Nanobody mutations at a strand and loop surface of YaaA

The binder covered a surface of the S4 domain-containing protein YaaA, from Bacillota, where strands bearing leucine, isoleucine and glutamate meet loops bearing lysine, asparagine and glycine. All structures and binding effects described here were calculated, and none was measured.

Target sequence: MIVKIHTQYITLGQFLKLAGLISTGGQARKFIEDNKILVNGAAAQQRGKKIHPGDLVIVNKNEYTVTR

Starting nanobody (VHH): EVQLVESGGGLVQPGGSLRLSCAASGSTSNIIFKAWYRQAPGKGRELVAGISSGGNTYYADSVKGRFTISRDNAKNTLYLQMNSLRPEDTAVYYCAFIEWLPGSLPTEDYWGQGTLVTVSS

The two are predicted to dock like this:
Amino acid sequence: MIVKIHTQYITLGQFLKLAGLISTGGQARKFIEDNKILVNGAAAQQRGKKIHPGDLVIVNKNEYTVTR
Amino acid sequence: EVQLVESGGGLVQPGGSLRLSCAASGSTSNIIFKAWYRQAPGKGRELVAGISSGGNTYYADSVKGRFTISRDNAKNTLYLQMNSLRPEDTAVYYCAFIEWLPGSLPTEDYWGQGTLVTVSS
């Protein structure tokens, strides 16, 4: 799945909302606690984590490529 | 439950090539990301390249265009083709497999013991 962004980066919380995995930013912390999220193979545990174009985001078994 | 053994390291001149292999034993059906990391003397471990279960790849900027990650699912083996090697590629290279299981089940990240690559005249 491709997630297109128009900025230098977005936060993990913004990514989750943009990808349709949560409905509001307030849901981000619980979602991160309840699911496995990798950014380029590294566990991502904070909603403020920066995600850049070219990053590979994996949420459980679902894969997202971030592009500009 | 997964054991990883790297091979293919060695001494090579600048501009040369090596192909690293990572043989996995055990079940890899719950592995969501397979990767090569490296650690140079006195430095931290860094991601070199990765491949997801769906075949999406990631490369560090320092190796783009020179290194290619690939896999053979039938042989349960991960590869790293390293071309145009430079002295700064000298490091111990590690294979890593990252597991995910549904629910609250504990998961593991599996690591090999490493294989040394030395690029020197």
């Amino acid at each position: 799945m491709i997630v297109k962004i128009h900025t230098q980066y977005i936060t993990l919380g913004q990514f989750l909302k943009l990808a349709g995995l949560i409905s509001t930013g307030g849901q981000a912390r619980k979602f991160i606690e309840d699911n496995k999220i990798l950014v380029n193979g590294a566990a991502a545990q904070q909603r403020g984590k920066k995600i850049h174009p070219g990053d590979l985001v994996i949420v459980n078994k679902n894969e997202y490529t971030v592009t500009r | 439950e997964v054991q990883l053994v790297e091979s293919g390291g060695g001494l090579v001149q600048p501009g040369g090539s090596l192909r690293l292999s990572c043989a996995a034993s055990g079940s890899t059906s719950n592995i969501i990301f397979k990767a090569w990391y490296r650690q140079a003397p006195g430095k931290g471990r860094e991601l070199v390249a990765g491949i997801s279960s769906g075949g999406n790849t990631y490369y560090a900027d320092s190796v783009k265009g020179r290194f290619t990650i690939s896999r053979d699912n039938a042989k349960n083996t991960l590869y790293l083709q390293m071309n145009s090697l430079r002295p700064e590629d000298t490091a111990v290279y590690y294979c890593a497999f990252i597991e995910w299981l549904p629910g609250s089940l504990p998961t593991e990240d599996y690591w090999g013991q490493g294989t040394l690559v030395t690029v020197s005249s």

Numbering is sequential along each chain, not an antibody scheme. Each trial was compared with the parent sequence, the best design up to that point. Mutated residues belong to the binder, and the residues they touch belong to the target.

Trial 1 combined F33P in CDR1 with S53R in CDR2. F33 had rested against target N40, G41, L56 and I58, and S53 had hydrogen-bonded to E63. The pair was predicted to be severely damaging. No reliable pose emerged, perhaps because proline could not fill the space left by the aromatic ring.

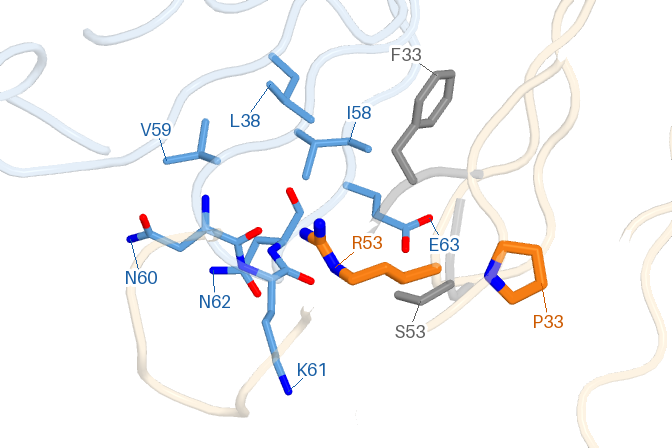
F33P and S53R overlaid on the parent's pose near target L38, I58 and E63, with old side chains gray, new ones orange and target residues blue. In every panel, a dashed line is a polar contact in that particular model; the text follows the consensus of the predictions, so the two can differ.

Trial 2 made I98F and W100Y in CDR3. I98 had contacted target L38 and G41, while W100 lay against K36, N60 and K61 and hydrogen-bonded to N60. Affinity was expected to fall. Y100 kept the packing without the bond, and F98 only grazed its partners, suggesting that its rigid ring fitted poorly.

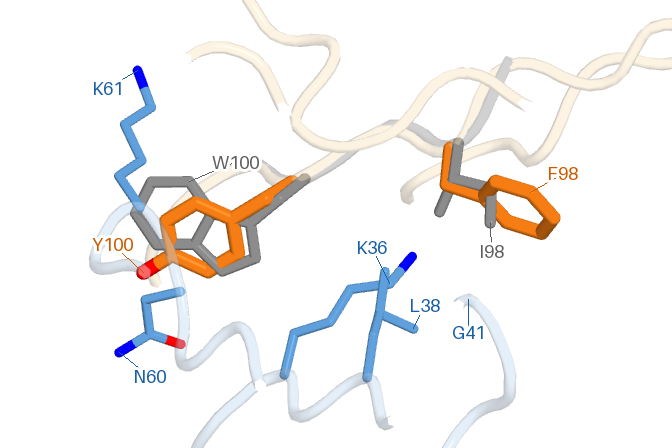
I98F and W100Y with target K36, L38, G41, N60 and K61.

Trial 3 introduced N30V in CDR1 and G55A in CDR2, whose original residues had only brushed target K61 and E63, respectively. Both together were predicted to be tolerated, without a gain. V30 packed against K61 and A55 made no lasting contact, as might suit peripheral positions.

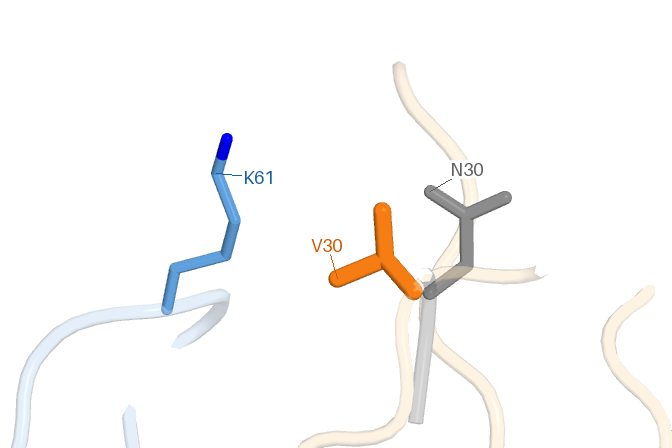
N30V beside target K61.

Trial 4 paired S53Y with I98K, replacing the serine bonded to target E63 and the isoleucine against L38 and G41. The computed effect was neutral. Y53 bonded to E63 through its backbone. K98 kept both contacts and added a hydrogen bond to the G41 backbone, its flexible carbon chain probably standing in for isoleucine.

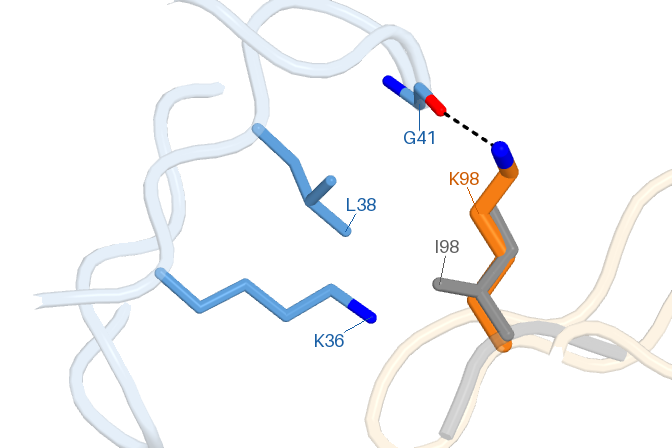
I98K with target K36, L38 and G41.

Trial 5 tested G54S in CDR2 with W100Y. Binder G54 had made a backbone hydrogen bond to target E63, and W100 had contacted K36, N60 and K61. Little change in affinity was expected. S54 added a side-chain bond to E63, while Y100 again lacked the N60 bond. This pointed toward I98F as the liability in trial 2, unless S54 was compensating here.

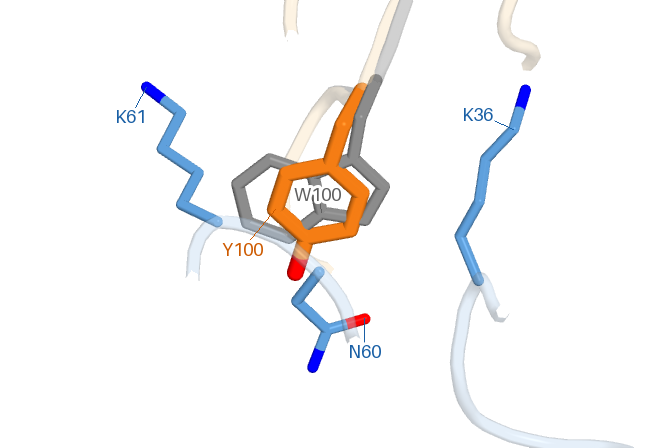
W100Y with target K36, N60 and K61.

Trial 6 brought together S52T in CDR2 and I98H. S52 had touched and hydrogen-bonded to target E63, and I98 had packed against L38 and G41. The result was computed to be unfavorable. T52 retained its contacts, but H98 lost G41 and binder S53 lost its E63 bond. Either added bulk at 52 or a ring at 98 may have shifted the fit.

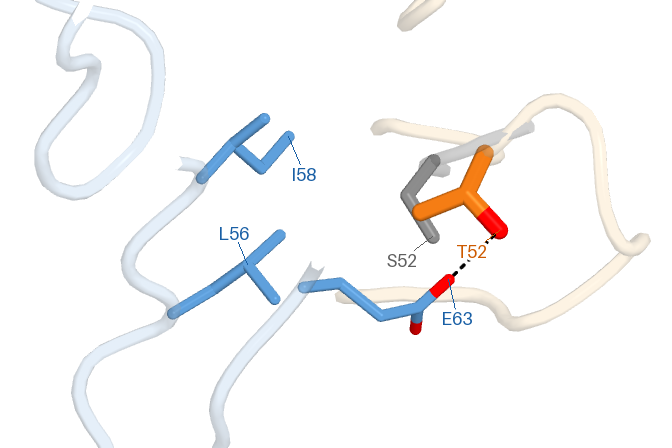
S52T with target L56, I58 and E63.

Trial 7 combined F33P with N56G in CDR2, removing the ring against target N40, G41, L56 and I58 and an asparagine that touched L56 and bonded to E63. A large reduction in affinity was expected. The model found no dependable pose, and the mutation shared with trial 1 made F33P the likelier cause.

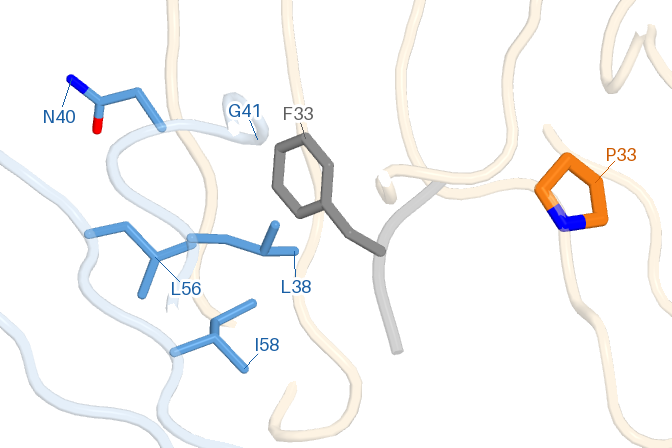
F33P overlaid on the parent's pose with target L38, N40, G41, L56 and I58.

Trial 8 made G54L and Y58F in CDR2, where the glycine backbone had bonded to target E63 and the tyrosine had leaned on N40. These mutations were predicted to be damaging. Yet L54 kept the bond and added packing against E63, and F58 still met N40, so the contacts did not explain the loss.

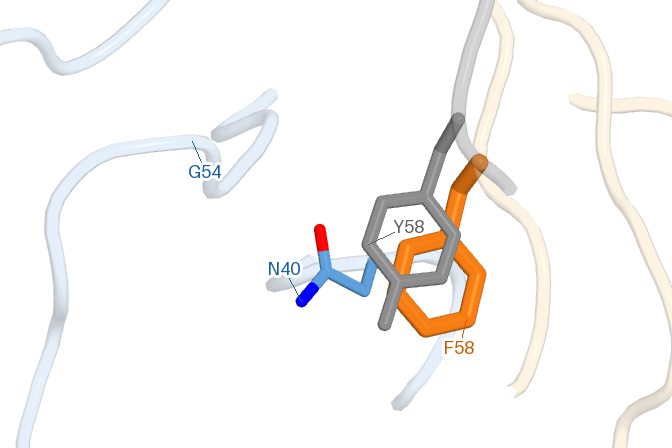
Y58F with target N40 and G54.

Trial 9 tried I32F and F33A in CDR1. I32 had touched target L38, and F33 had spanned N40, G41, L56 and I58. This was computed to be highly unfavorable. With no credible pose, a ring at 32 apparently could not replace the one removed from 33.

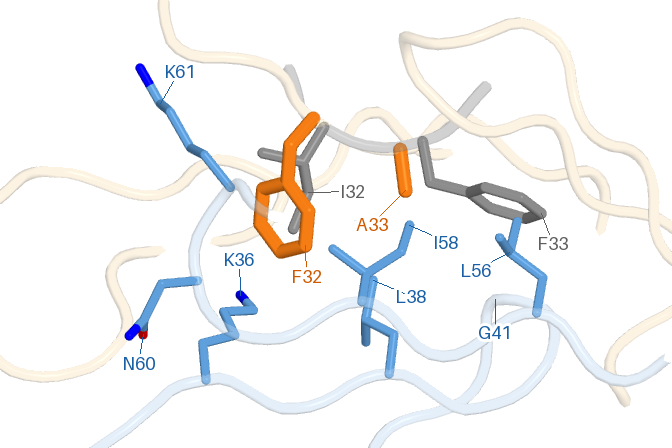
I32F and F33A with target L38, G41, L56 and I58.

Trial 10 shortened two residues through I32V and N56G. The isoleucine had contacted target L38, and the asparagine L56 and E63. The pair was expected to reduce affinity. V32 met I58 and K61 instead of L38, G56 bonded to E63 through its backbone, and binder S53 lost its E63 bond. Weaker side-chain bonding around that glutamate was a plausible reason.

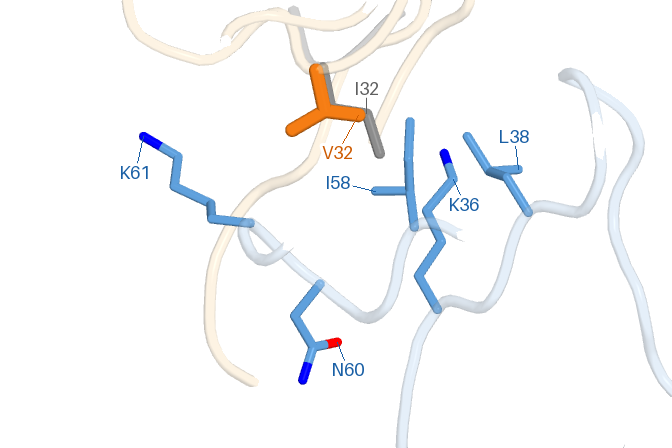
I32V with target L38, I58, N60 and K61.

Trial 11 joined F33I to Y58Q, replacing the ring over target N40, G41, L56 and I58 and a second ring against N40. The mutations were predicted to be very damaging. No pose could be trusted. Hydrophobicity alone may not suffice at 33, although Y58Q could also have contributed.

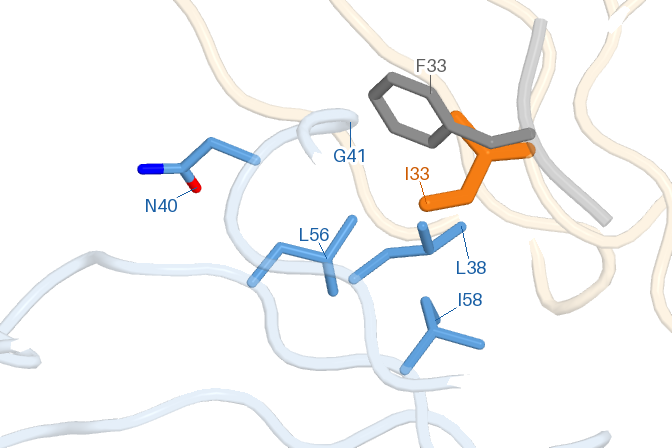
F33I with target L38, N40, G41, L56 and I58.

Trial 12 made S52G and Y58R, at a serine bonded to target E63 and a tyrosine against N40. The pair was expected to enhance affinity and entered the parent sequence. R58 hydrogen-bonded to N40, touched target G54 and formed a salt bridge with D55. G52 made only faint contacts, but binder S53 gained a backbone bond to E63. Charge pairing or extra room for CDR2 could have helped.

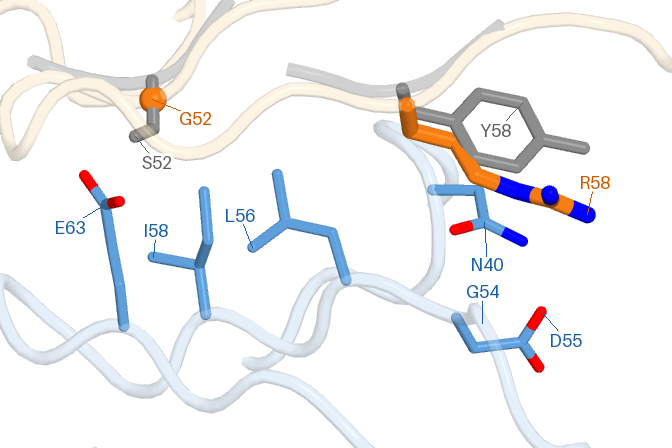
S52G and Y58R with target N40, G54, D55, L56 and E63.

Trial 13 combined I32V with the reversion R58Y. In the new parent, I32 touched target L38, I58, N60 and K61, and R58 engaged N40, G54 and D55. The change was predicted to be tolerated, leaving the parent in place. V32 kept only K61 and Y58 only N40. The salt bridge therefore looked dispensable, hinting that G52 had mattered in trial 12.

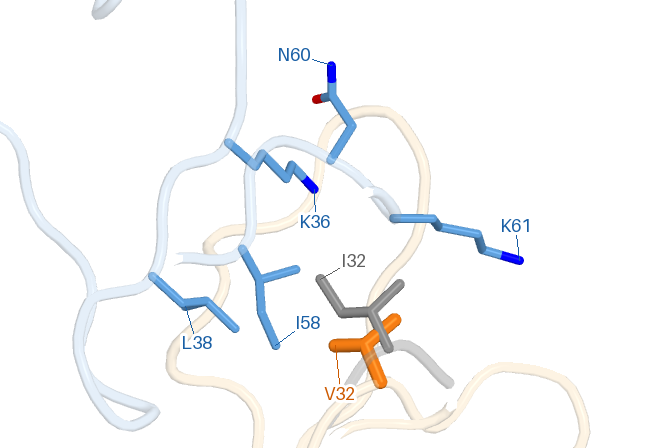
I32V with target L38, I58, N60 and K61.

Trial 14 tested N56H and I98V. N56 had touched target L56 and bonded to E63, while I98 had met L38 and G41. Affinity was expected to stay about level. H56 bonded to E63 through both backbone and side chain, and V98 retained L38, so the main roles seemed preserved.

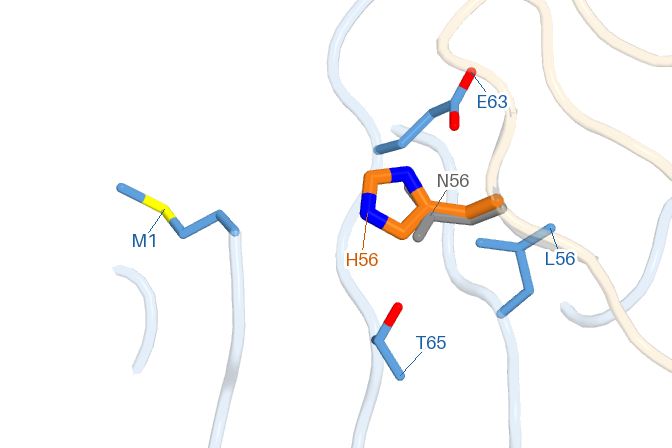
N56H with target L56, E63 and T65.

Trial 15 paired G52A with E99D in CDR3. G52 had lightly touched target L56, I58 and E63, and the E99 backbone had bonded to K36. The outcome was computed to be strongly unfavorable. A52 packed against E63, D99 lost steady contact, and the backbones of binder L101 and G103 took up K36. CDR1 also lost contacts with target L38 and I58, suggesting that crowding at 52 or a rearranged CDR3 disturbed the fit.

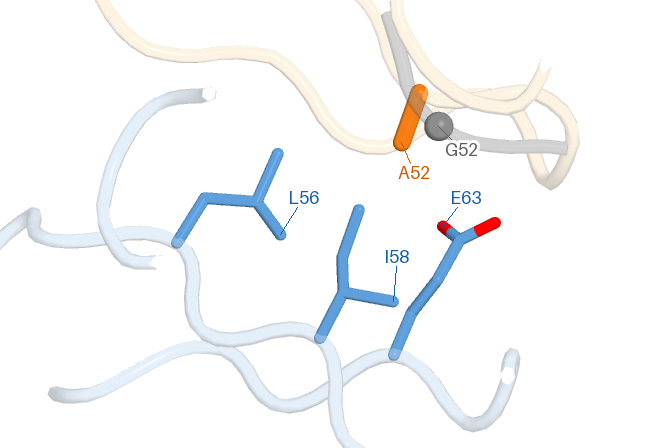
G52A with target L56, I58 and E63.

Trial 16 made I32P and R58Y. I32 had contacted target L38, I58, N60 and K61, and R58 had engaged N40, G54 and D55. The pair was predicted to be advantageous and was carried forward. P32 packed against L38 and I58, Y58 covered arginine's three partners, and binder W100 gained I37 and L38. This variant differed from trial 13 only at 32, so proline outperformed valine, possibly by stiffening CDR1.

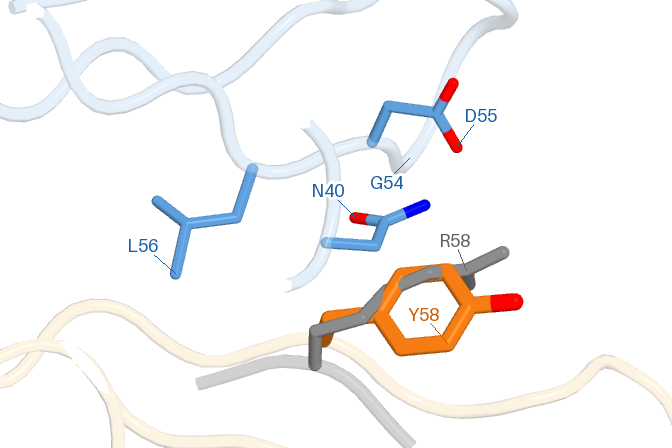
R58Y with target N40, G54, D55 and L56.

Trial 17 introduced F33Y and I98Y. F33 still lay on target N40, G41, L56 and I58, whereas I98 now only skimmed L38 and G41. The two were expected to reduce affinity sharply. No convincing pose remained. A hydroxyl at 33 may have been hard to bury, or a ring at 98 hard to accommodate.

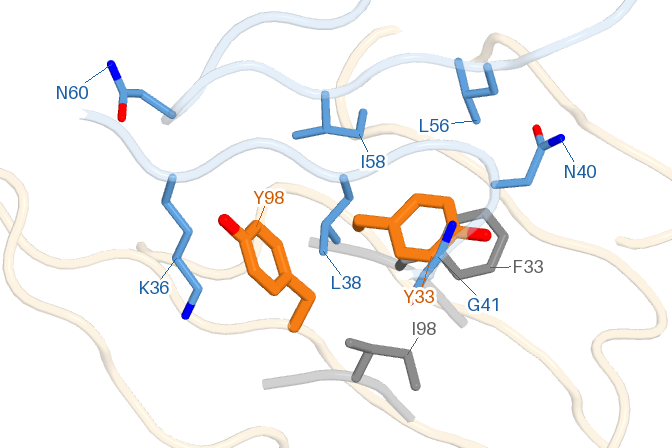
F33Y and I98Y with target L38, N40, G41, L56 and I58.

Trial 18 tried G54K and I98S, at the glycine whose backbone bonded to target E63 and the isoleucine skimming L38 and G41. They were computed to make little difference. K54 kept the bond and packed against E63 without forming a salt bridge, while S98 scarcely reached G41. Position 98 seemed to contribute little in this parent.

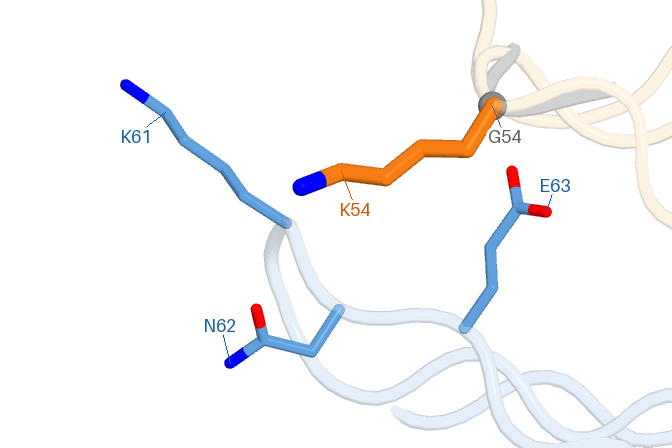
G54K with target K61, N62 and E63.

Trial 19 combined G54L with T107P in CDR3. Binder G54 had bonded to target E63 through its backbone, and T107 had brushed L38. The pair was computed to be favorable and was kept. L54 retained the bond and packed against E63, binder S53 and N56 gained contacts there, and P107 met target A43. Because G54L had been in a losing pair in trial 8, the benefit may have depended on proline or on the changed parent.

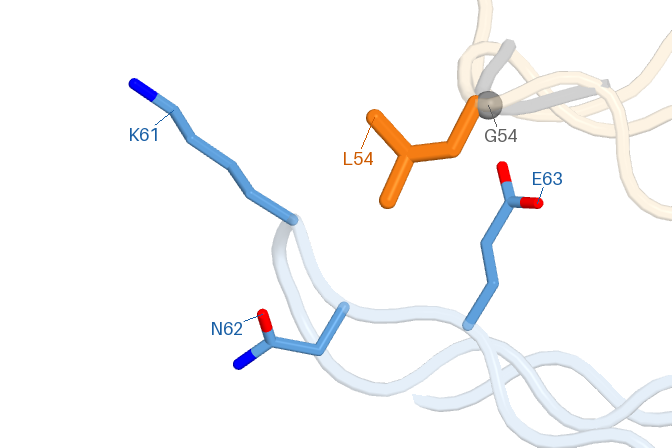
G54L with target K61, N62 and E63.

The best design carried I32P, S52G, G54L and T107P. It had a confidently modelled interface and was predicted to be far more favorable than the start.

Final sequence: EVQLVESGGGLVQPGGSLRLSCAASGSTSNIPFKAWYRQAPGKGRELVAGIGSLGNTYYADSVKGRFTISRDNAKNTLYLQMNSLRPEDTAVYYCAFIEWLPGSLPPEDYWGQGTLVTVSS

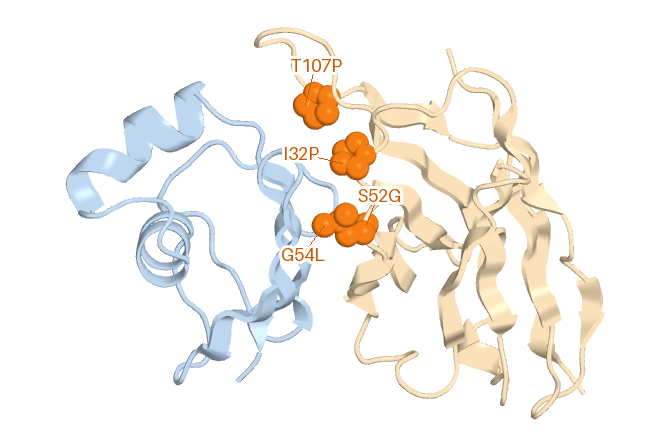
The final complex, with the target pale blue, the binder pale orange and side chains that differ from the start as orange spheres.

Against this target, the predictions favored phenylalanine at binder position 33, over target N40, G41, L56 and I58, with proline at 32 against L38 and I58. Every replacement of F33 lost a reliable pose, though always alongside another mutation. Around target E63, they favored glycine at 52, hydrogen bonds from binder S53 and N56, and a backbone bond from 54, where leucine could add packing. Binder Y58 covered target N40, G54 and D55 without needing a positive charge.

In CDR3, the favored arrangement placed W100 against target K36, I37 and L38, the L101 backbone at K36, and P107 against A43. Position 98 accepted several nonaromatic side chains. The predictions argued against replacing F33 and, less certainly because the mutations came in pairs, against rings at 98, larger residues at 52, glycine at 56 and aspartate at 99.